The starting design was a nanobody (VHH) directed at a phage head closure protein from Fusobacterium. All structures and binding effects here are predictions rather than measurements, and may be mistaken.

Target sequence: MNLISKMNNRIEIWRNARVDTDLGVTIEPKLLKKVWADVIPQQSGNVTNEAGNTISNTTKFRIKIRKTDIKADDFLLIAGLRYDIEYIIPDFNKNAYLDIAAVLKGE

Starting binder sequence: EVQLVESGGGQVETGGSLRLSCQASGSTSSILNMAWFRQRPGKEREFVATINIRSGSATYGSSVKGRFTISRDNAKSTVYLQMNSLKPEDTAVYYCYALLRDGISWGQGTQVTVSS

The predicted pose of the binder on its target:
Amino acid sequence: MNLISKMNNRIEIWRNARVDTDLGVTIEPKLLKKVWADVIPQQSGNVTNEAGNTISNTTKFRIKIRKTDIKADDFLLIAGLRYDIEYIIPDFNKNAYLDIAAVLKGE
Amino acid sequence: EVQLVESGGGQVETGGSLRLSCQASGSTSSILNMAWFRQRPGKEREFVATINIRSGSATYGSSVKGRFTISRDNAKSTVYLQMNSLKPEDTAVYYCYALLRDGISWGQGTQVTVSS
């Protein structure tokens, strides 16, 4: 199976943007783009939601995407949950992809 | 720009311990995470451990979990890798890595050799 056929998850890349207003500066998250990704679970855990229920979620992913303008303080939405970037490395053999480690926000 | 300088590498026998250090200099306030990677002979560079600079939260590669500990000293802009119960397969060049807001930075690497 080649890498393109493994890229079957649609994820979102978000960036906090500085927004100047007449009253001052605010920071607002903005969707940059949606990309296809190979997402590989690395760790799962139980989390407590706001209603007090315990649910099971993947807490850490390895993510491969095509090379794109992504920055270290961007965040990802994966299946509706926010993941923050731990590290980004290029594919050392081919310069077409990025390998990203991401962790569930709050973990 | 951030510069990373590793130290603490060397030769040690199986079962021994080493502590690696990585001191960051330059625009260190832009560092979000620091990490260790290694390149074993004939292999690609691989993840060892990472630490979030603000929270102290750490993540480990499966081959080193339970034996290695990453830690930080933010006042010195330094991270450490405590390596215990070393095995011959831990022989590698160890690279410090910094995740910056606008890019990444790598150190020059330090050699660790674990003899049988």
């Amino acid at each position: 199976m080649n890498l393109i056929s493994k890229m079957n998850n649609r994820i979102e890349i978000w960036r906090n943007a500085r927004v100047d207003t007449d009253l001052g500066v605010t920071i607002e998250p903005k969707l940059l783009k949606k990309v296809w990704a190979d997402v590989i679970p690395q760790q799962s855990g139980n989390v407590t939601n706001e209603a007090g229920n315990t649910i099971s979620n993947t807490t850490k992913f390895r993510i491969k995407i095509r090379k794109t303008d992504i920055k270290a303080d961007d965040f990802l939405l994966i299946a509706g949950l926010r993941y923050d970037i731990e590290y980004i490395i290029p594919d050392f053999n081919k310069n077409a992809y990025l390998d990203i480690a991401a962790v569930l926000k709050g973990e | 720009e951030v510069q990373l300088v590793e130290s603490g590498g060397g030769q040690v026998e199986t079962g021994g311990s080493l502590r690696l250090s990585c001191q960051a200099s330059g625009s260190t306030s832009s560092i979000l995470n620091m990490a260790w990677f290694r390149q074993r002979p004939g292999k690609e560079r691989e993840f060892v451990a990472t630490i979030n600079i603000r929270s102290g939260s750490a993540t480990y590669g499966s081959s080193v979990k339970g034996r290695f500990t990453i830690s930080r000293d933010n006042a010195k802009s330094t991270v450490y890798l405590q390596m215990n119960s070393l095995k011959p397969e831990d022989t590698a060049v160890y690279y410090c890595y910094a995740l910056l807001r606008d890019g990444i930075s790598w150190g020059q690497g330090t050699q660790v050799t674990v003899s049988s």

Residues are numbered sequentially along each chain, not by an antibody scheme. The binder sat against the target's strand residues Glu86 to Ile89, using both its framework and its CDR loops. Binder Phe37, Phe47, Thr50 and Tyr97 surrounded target Tyr87, and Tyr97 also hydrogen-bonded to the backbone of target Ile88. Binder Asn33, Thr50 and Thr59 met target Glu86. On the target's loops, Ala72 touched binder Leu32 and Leu99, Asp73 paired with binder Arg101, and Phe92 lay against binder Arg45 and Trp106.

## Variant 1: position 33

Our model estimated that mutating asparagine 33 to tyrosine greatly diminished binding. The CDR1 asparagine had rested against target Glu86, whereas the variant could not be placed reliably. An aromatic ring may be too bulky so close to the strand.

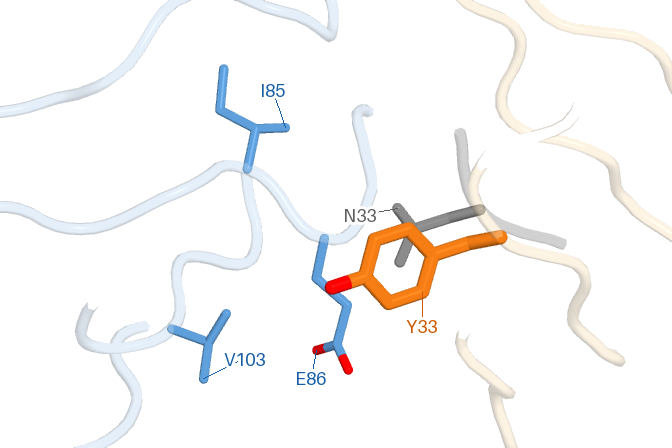
Asparagine 33 (gray) to tyrosine (orange), with target Ile85, Glu86 and Val103 in blue. Only one of the repeated predictions is pictured each time, with dashes for its possible hydrogen bonds; only those that persist from model to model count as bonds in the text.

## Variant 2: position 101

The binder was changed from arginine 101 to asparagine, and predicted binding was impaired. This CDR3 arginine had formed a salt bridge with target Asp73, which a short, neutral amide cannot replace. That loss may have mattered, but the variant had no dependable pose to inspect.

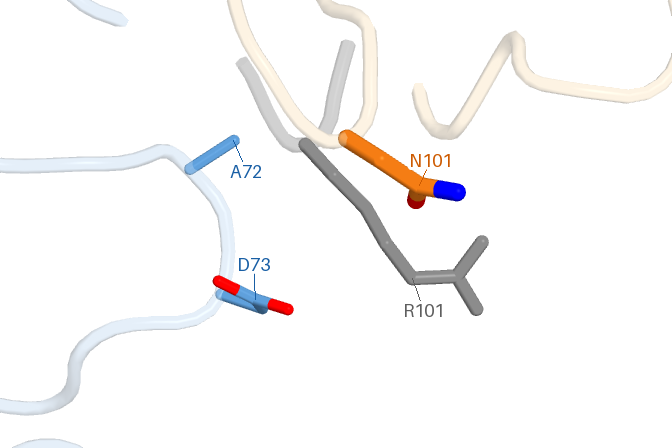
Arginine 101 to asparagine, with target Ala72 and Asp73.

## Variant 3: position 97

The binder with tyrosine 97 mutated to phenylalanine was predicted to fall far short of the current lead, still the starting design. No convincing complex emerged. Phenylalanine keeps the CDR3 ring that lay against target Tyr87 but lacks the hydroxyl, implicating the hydrogen bond to the backbone of target Ile88.

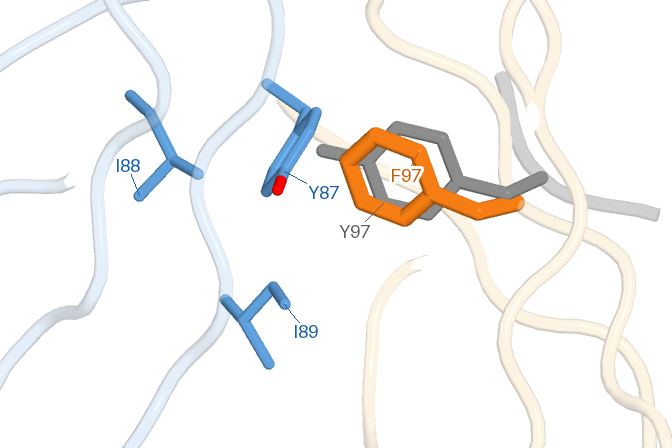
Tyrosine 97 to phenylalanine, with target Tyr87, Ile88 and Ile89.

## Variant 4: position 32

Next came leucine 32 to asparagine. Relative to the current lead, computed affinity was about the same. This CDR1 position traded packing against target Ala72 for a hydrogen bond to target Asp73, while binder Glu44 lost its bond to target Asn93. The changes apparently balanced, and leucine stayed.

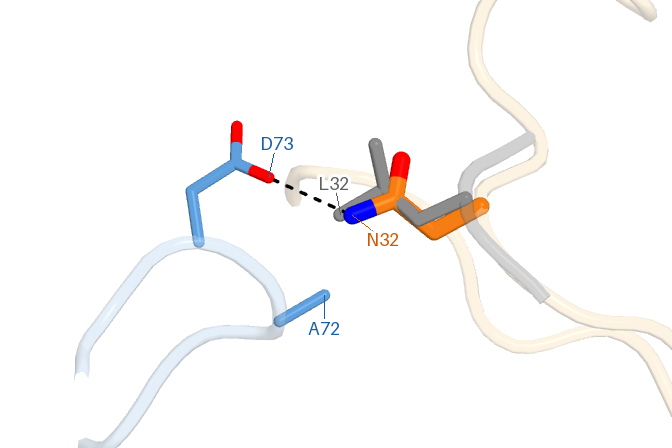
Leucine 32 to asparagine, with target Ala72 and Asp73.

## Variant 5: position 50

Our model estimated that mutating threonine 50 to valine boosted binding, and this variant became the current lead. The CDR2 threonine had touched target Glu86 and Tyr87, while valine touched only Glu86. Binder Asn33, Glu44 and Arg45 also lost contacts, so the contact changes did not explain the gain. Replacing a hydroxyl with a methyl may have made this branched side chain easier to bury.

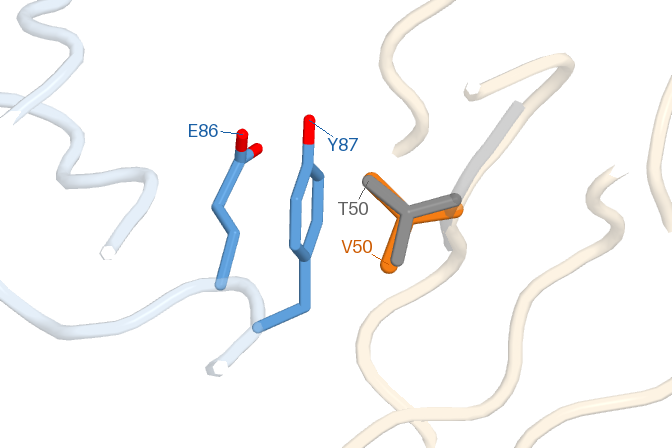
Threonine 50 to valine, with target Glu86 and Tyr87.

## Variant 6: position 50

The binder was changed from valine 50 to alanine, and a large loss of predicted binding followed. Alanine still reached target Glu86, but its lone methyl probably underfilled the space. Binder Arg45 and Trp106 gained contact with target Phe92, while Trp106 left target Ile89 and binder Arg101 lost a backbone hydrogen bond with target Ala72.

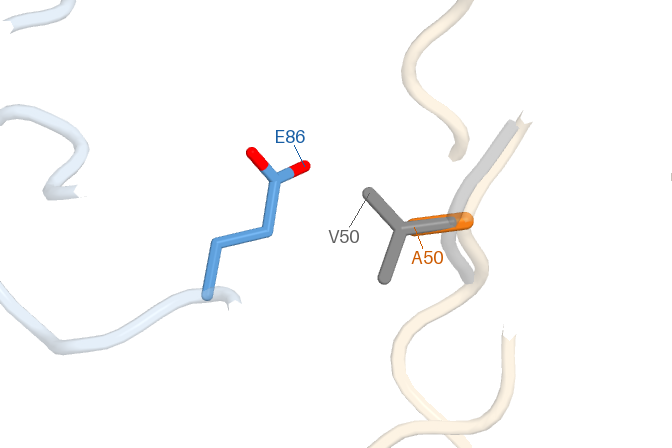
Valine 50 to alanine, with target Glu86.

## Variant 7: position 104

The binder with isoleucine 104 mutated to methionine was expected to underperform the current lead. The CDR3 isoleucine had leaned on target Pro90, and methionine extended that contact to Ile88 and Ile89. However, binder Leu99 lost target Ile88, and binder Leu32 and Arg101 lost contacts with the target loop. The longer chain may have gained ground at its neighbours' expense.

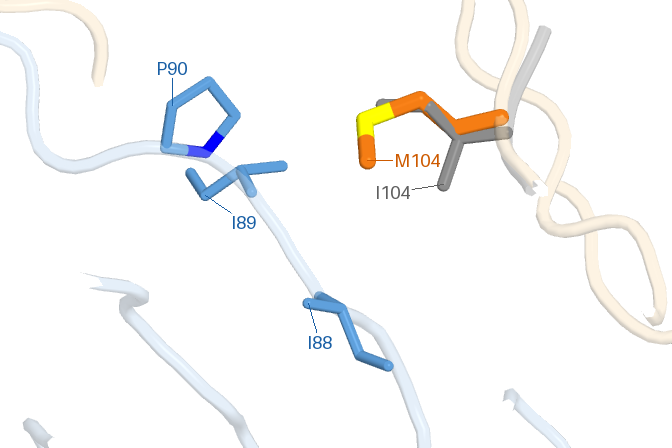
Isoleucine 104 to methionine, with target Ile88, Ile89 and Pro90.

## Variant 8: position 32

The next mutation was leucine 32 to tyrosine. Modelled affinity dropped far below that of the current lead. Leucine had fitted against target Ala72 and Asp73, but the variant found no trustworthy placement, perhaps because the rigid ring crowded this loop.

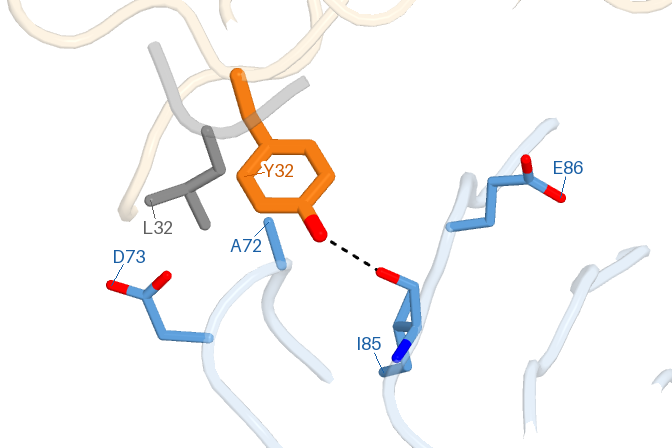
Leucine 32 to tyrosine, with target Ala72, Asp73, Ile85 and Glu86.

## Variant 9: position 32

Our model estimated that mutating leucine 32 to arginine strengthened binding, and the mutation joined Val50 in the current lead. Arginine kept the contact with target Ala72 and added a salt bridge to target Asp73. That charge pairing seemingly outweighed the loss of binder Arg101's backbone bond to target Ala72 and binder Ile104's contact with target Pro90.

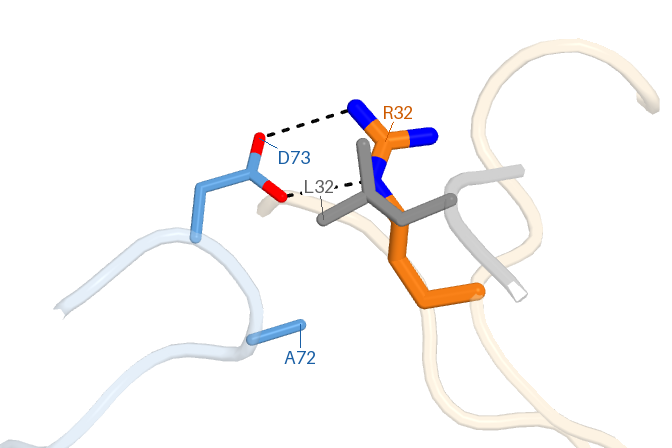
Leucine 32 to arginine, with target Ala72 and Asp73.

## Variant 10: position 52

The binder was changed from asparagine 52 to arginine. Predicted binding was enhanced, and the mutation was carried forward. The CDR2 asparagine had touched target Glu86 and hydrogen-bonded to its backbone. Arginine instead formed a salt bridge with target Asp84, and binder Ile104 regained target Pro90. Either the charge or the longer reach could have helped.

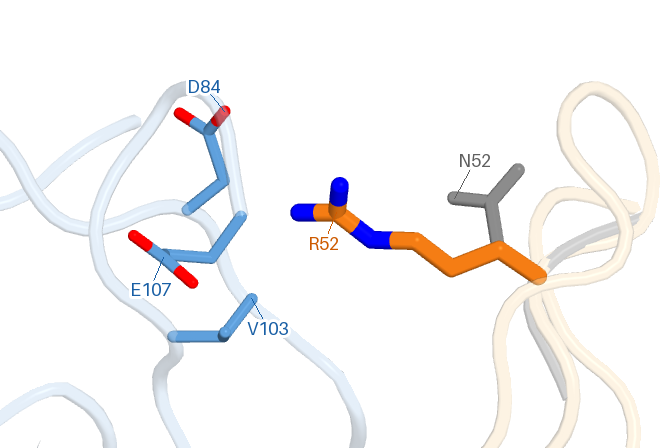
Asparagine 52 to arginine, with the old binder laid onto the new pose beside target Asp84, Val103 and Glu107.

## Variant 11: position 104

The binder with isoleucine 104 mutated to glutamate was predicted to bind far more weakly than the current lead. Glutamate made no lasting target contact, plausibly because a carboxylate is poorly suited to the nonpolar ring of target Pro90. The pose shifted: binder Asn33 lost its hydrogen bonds to the backbone of target Ile85 and Glu86, and binder Phe37 exchanged target Tyr87 for Pro90 and Phe92.

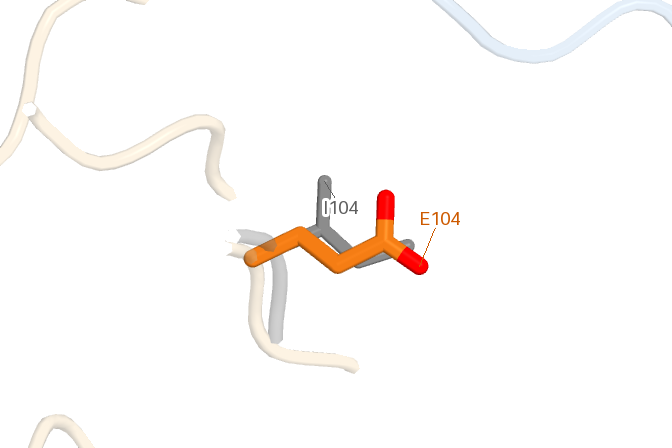
Isoleucine 104 to glutamate, with the old binder laid onto the new pose and no target residue close enough to draw.

## Variant 12: position 52

Next was arginine 52 to lysine. Computed affinity was neither appreciably raised nor lowered, and arginine stayed. Lysine gave up the salt bridge with target Asp84 and only grazed target Val103, which suggested that the bridge was dispensable.

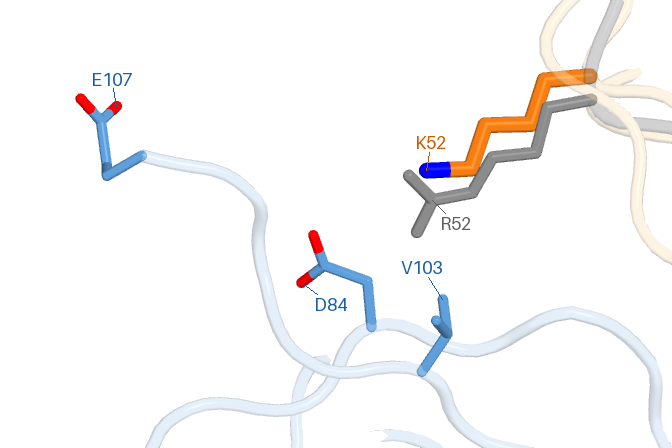
Arginine 52 to lysine, with target Asp84, Val103 and Glu107.

## Variant 13: position 101

Our model estimated that mutating arginine 101 to valine left binding essentially unchanged, so the current lead stood. By now arginine only brushed target Lys71, Ala72 and Asp73. Valine lightly touched the first two, and binder Asp102 gained packing against target Lys71. Position 101 may have mattered less than in variant 2 because binder Arg32 now paired with target Asp73, though the replacements also differed.

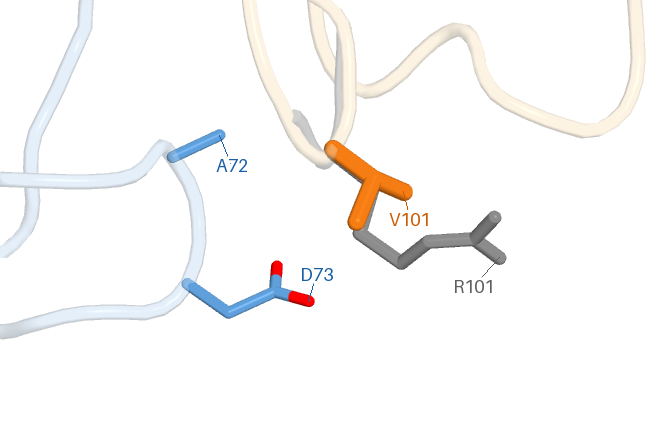
Arginine 101 to valine, with target Ala72 and Asp73.

## Variant 14: position 52

The binder was changed from arginine 52 to phenylalanine, with no clear net effect on predicted binding. In place of the salt bridge, the ring lay across target Asp84, Ile85, Glu86 and Val103. Arginine was kept, but its similarity to lysine and phenylalanine here suggested that size mattered more than charge.

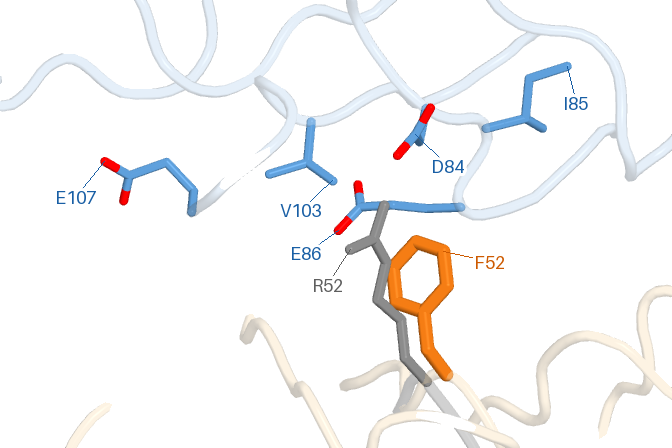
Arginine 52 to phenylalanine, with target Asp84, Ile85, Glu86, Val103 and Glu107.

## Variant 15: position 97

The binder with tyrosine 97 mutated to leucine trailed the current lead by a wide margin in modelled binding. Its position on the target was uncertain. Leucine offers neither the ring that lay against target Tyr87 and Ile89 nor a hydroxyl for the backbone of target Ile88, and either loss could have contributed.

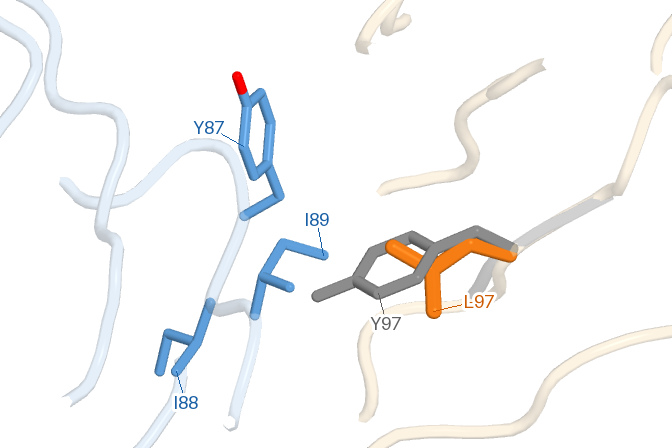
Tyrosine 97 to leucine, with the variant laid onto the earlier pose beside target Tyr87, Ile88 and Ile89.

## Variant 16: position 32

The next mutation was arginine 32 to asparagine. Relative to the current lead, predicted affinity was lowered. Asparagine still touched target Ala72, but met target Asp73 with a hydrogen bond instead of a salt bridge. Together with variant 4, this pointed to positive charge as arginine's advantage.

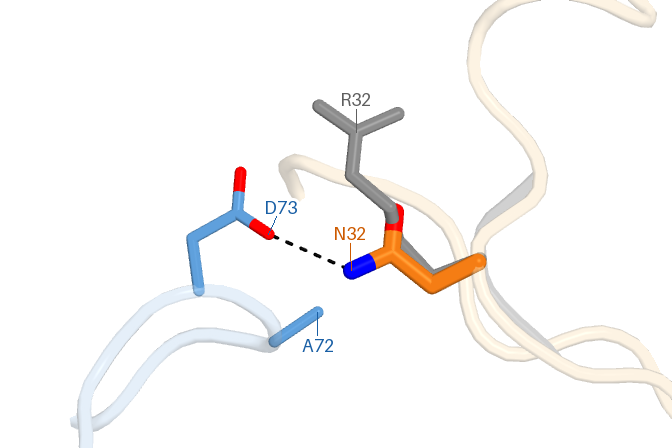
Arginine 32 to asparagine, with target Ala72 and Asp73.

## Variant 17: position 33

Our model estimated that mutating asparagine 33 to aspartate sharply diminished binding. Asparagine had hydrogen-bonded to the backbone of target Ile85 and Glu86, and the variant yielded no reliable complex. Although similar in size, aspartate lacks the amide's hydrogen-bond donor, and its charge was probably repelled by target Glu86.

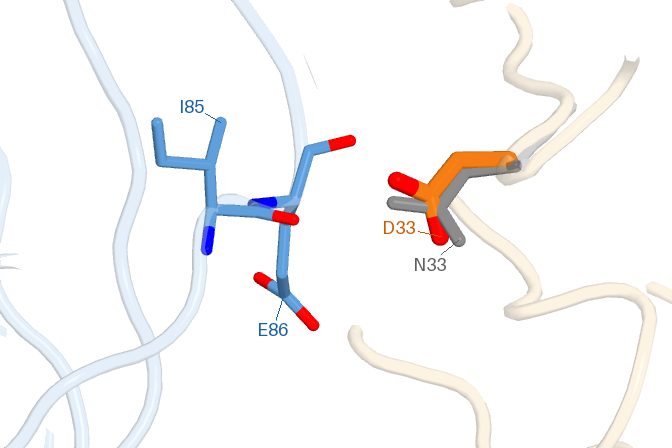
Asparagine 33 to aspartate, with the variant laid onto the earlier pose beside target Ile85 and Glu86.

## Variant 18: position 104

The binder was changed from isoleucine 104 to proline, and predicted binding was severely impaired. Proline lost target Pro90 and only skimmed target Ile88, while binder Asp102 lost its salt bridge with target Lys71. Proline's constrained backbone may have distorted CDR3.

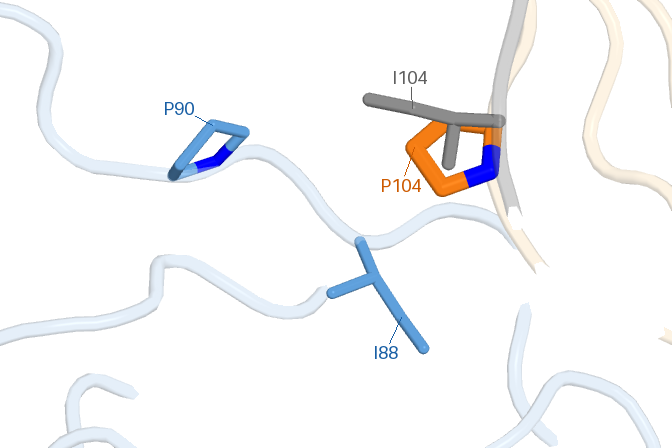
Isoleucine 104 to proline, with target Ile88 and Pro90.

## Variant 19: position 97

The binder with tyrosine 97 mutated to phenylalanine, this time built on the current lead, was predicted to underperform it greatly. The ring still lay against target Tyr87 and Ile89, but the bond to the backbone of target Ile88 was gone. Binder Leu99 gained target Tyr87, and binder Ile104 moved from target Pro90 to Ile89. With the ring's contacts preserved, the missing hydroxyl was the likeliest cause.

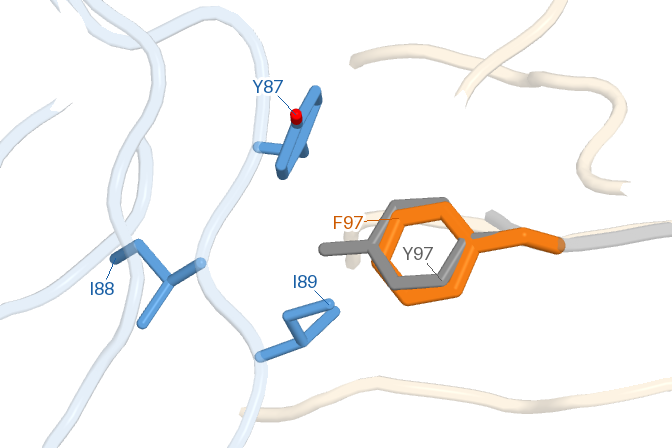
Tyrosine 97 to phenylalanine, with target Tyr87, Ile88 and Ile89.

## The final design and the target's preferences

The best design was variant 10, combining leucine 32 to arginine, threonine 50 to valine and asparagine 52 to arginine. Its predicted binding far exceeded that of the starting design, and its interface was modelled with confidence.

Final binder sequence: EVQLVESGGGQVETGGSLRLSCQASGSTSSIRNMAWFRQRPGKEREFVAVIRIRSGSATYGSSVKGRFTISRDNAKSTVYLQMNSLKPEDTAVYYCYALLRDGISWGQGTQVTVSS

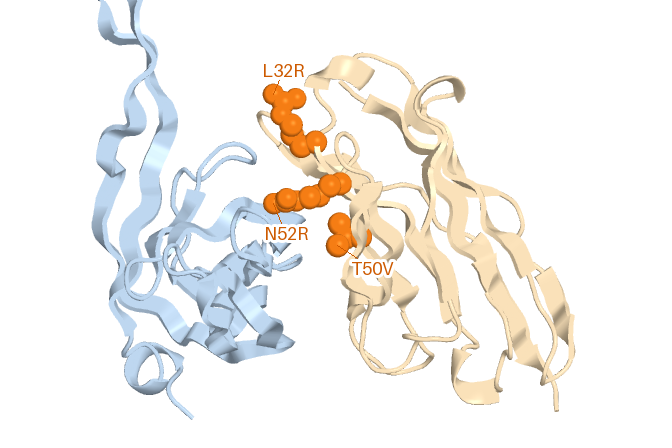
The final complex, with the target in pale blue, the binder in pale orange and side chains that differ from the start as orange spheres.

The predictions favoured a binder that hydrogen-bonds to the target's strand backbone, through Asn33 at target Ile85 and Glu86 and through Tyr97 at target Ile88. Around these anchors they favoured branched, nonpolar side chains: valine at 50 beside target Glu86 and isoleucine at 104 against target Pro90. Binder Phe37, Phe47 and Trp106 covered the target's Tyr87, Ile89 and Phe92 patch, although their importance was not tested.

At binder position 32, the predictions preferred arginine, with its positive charge facing target Asp73. Position 52 accepted larger side chains, whether cationic or aromatic, and position 101 tolerated valine in the final design. They argued against tyrosine at 32 or 33, an acid at 33 or 104, alanine at 50, methionine or proline at 104, removing the hydroxyl at 97, and asparagine at 101 while that position held the salt bridge to target Asp73.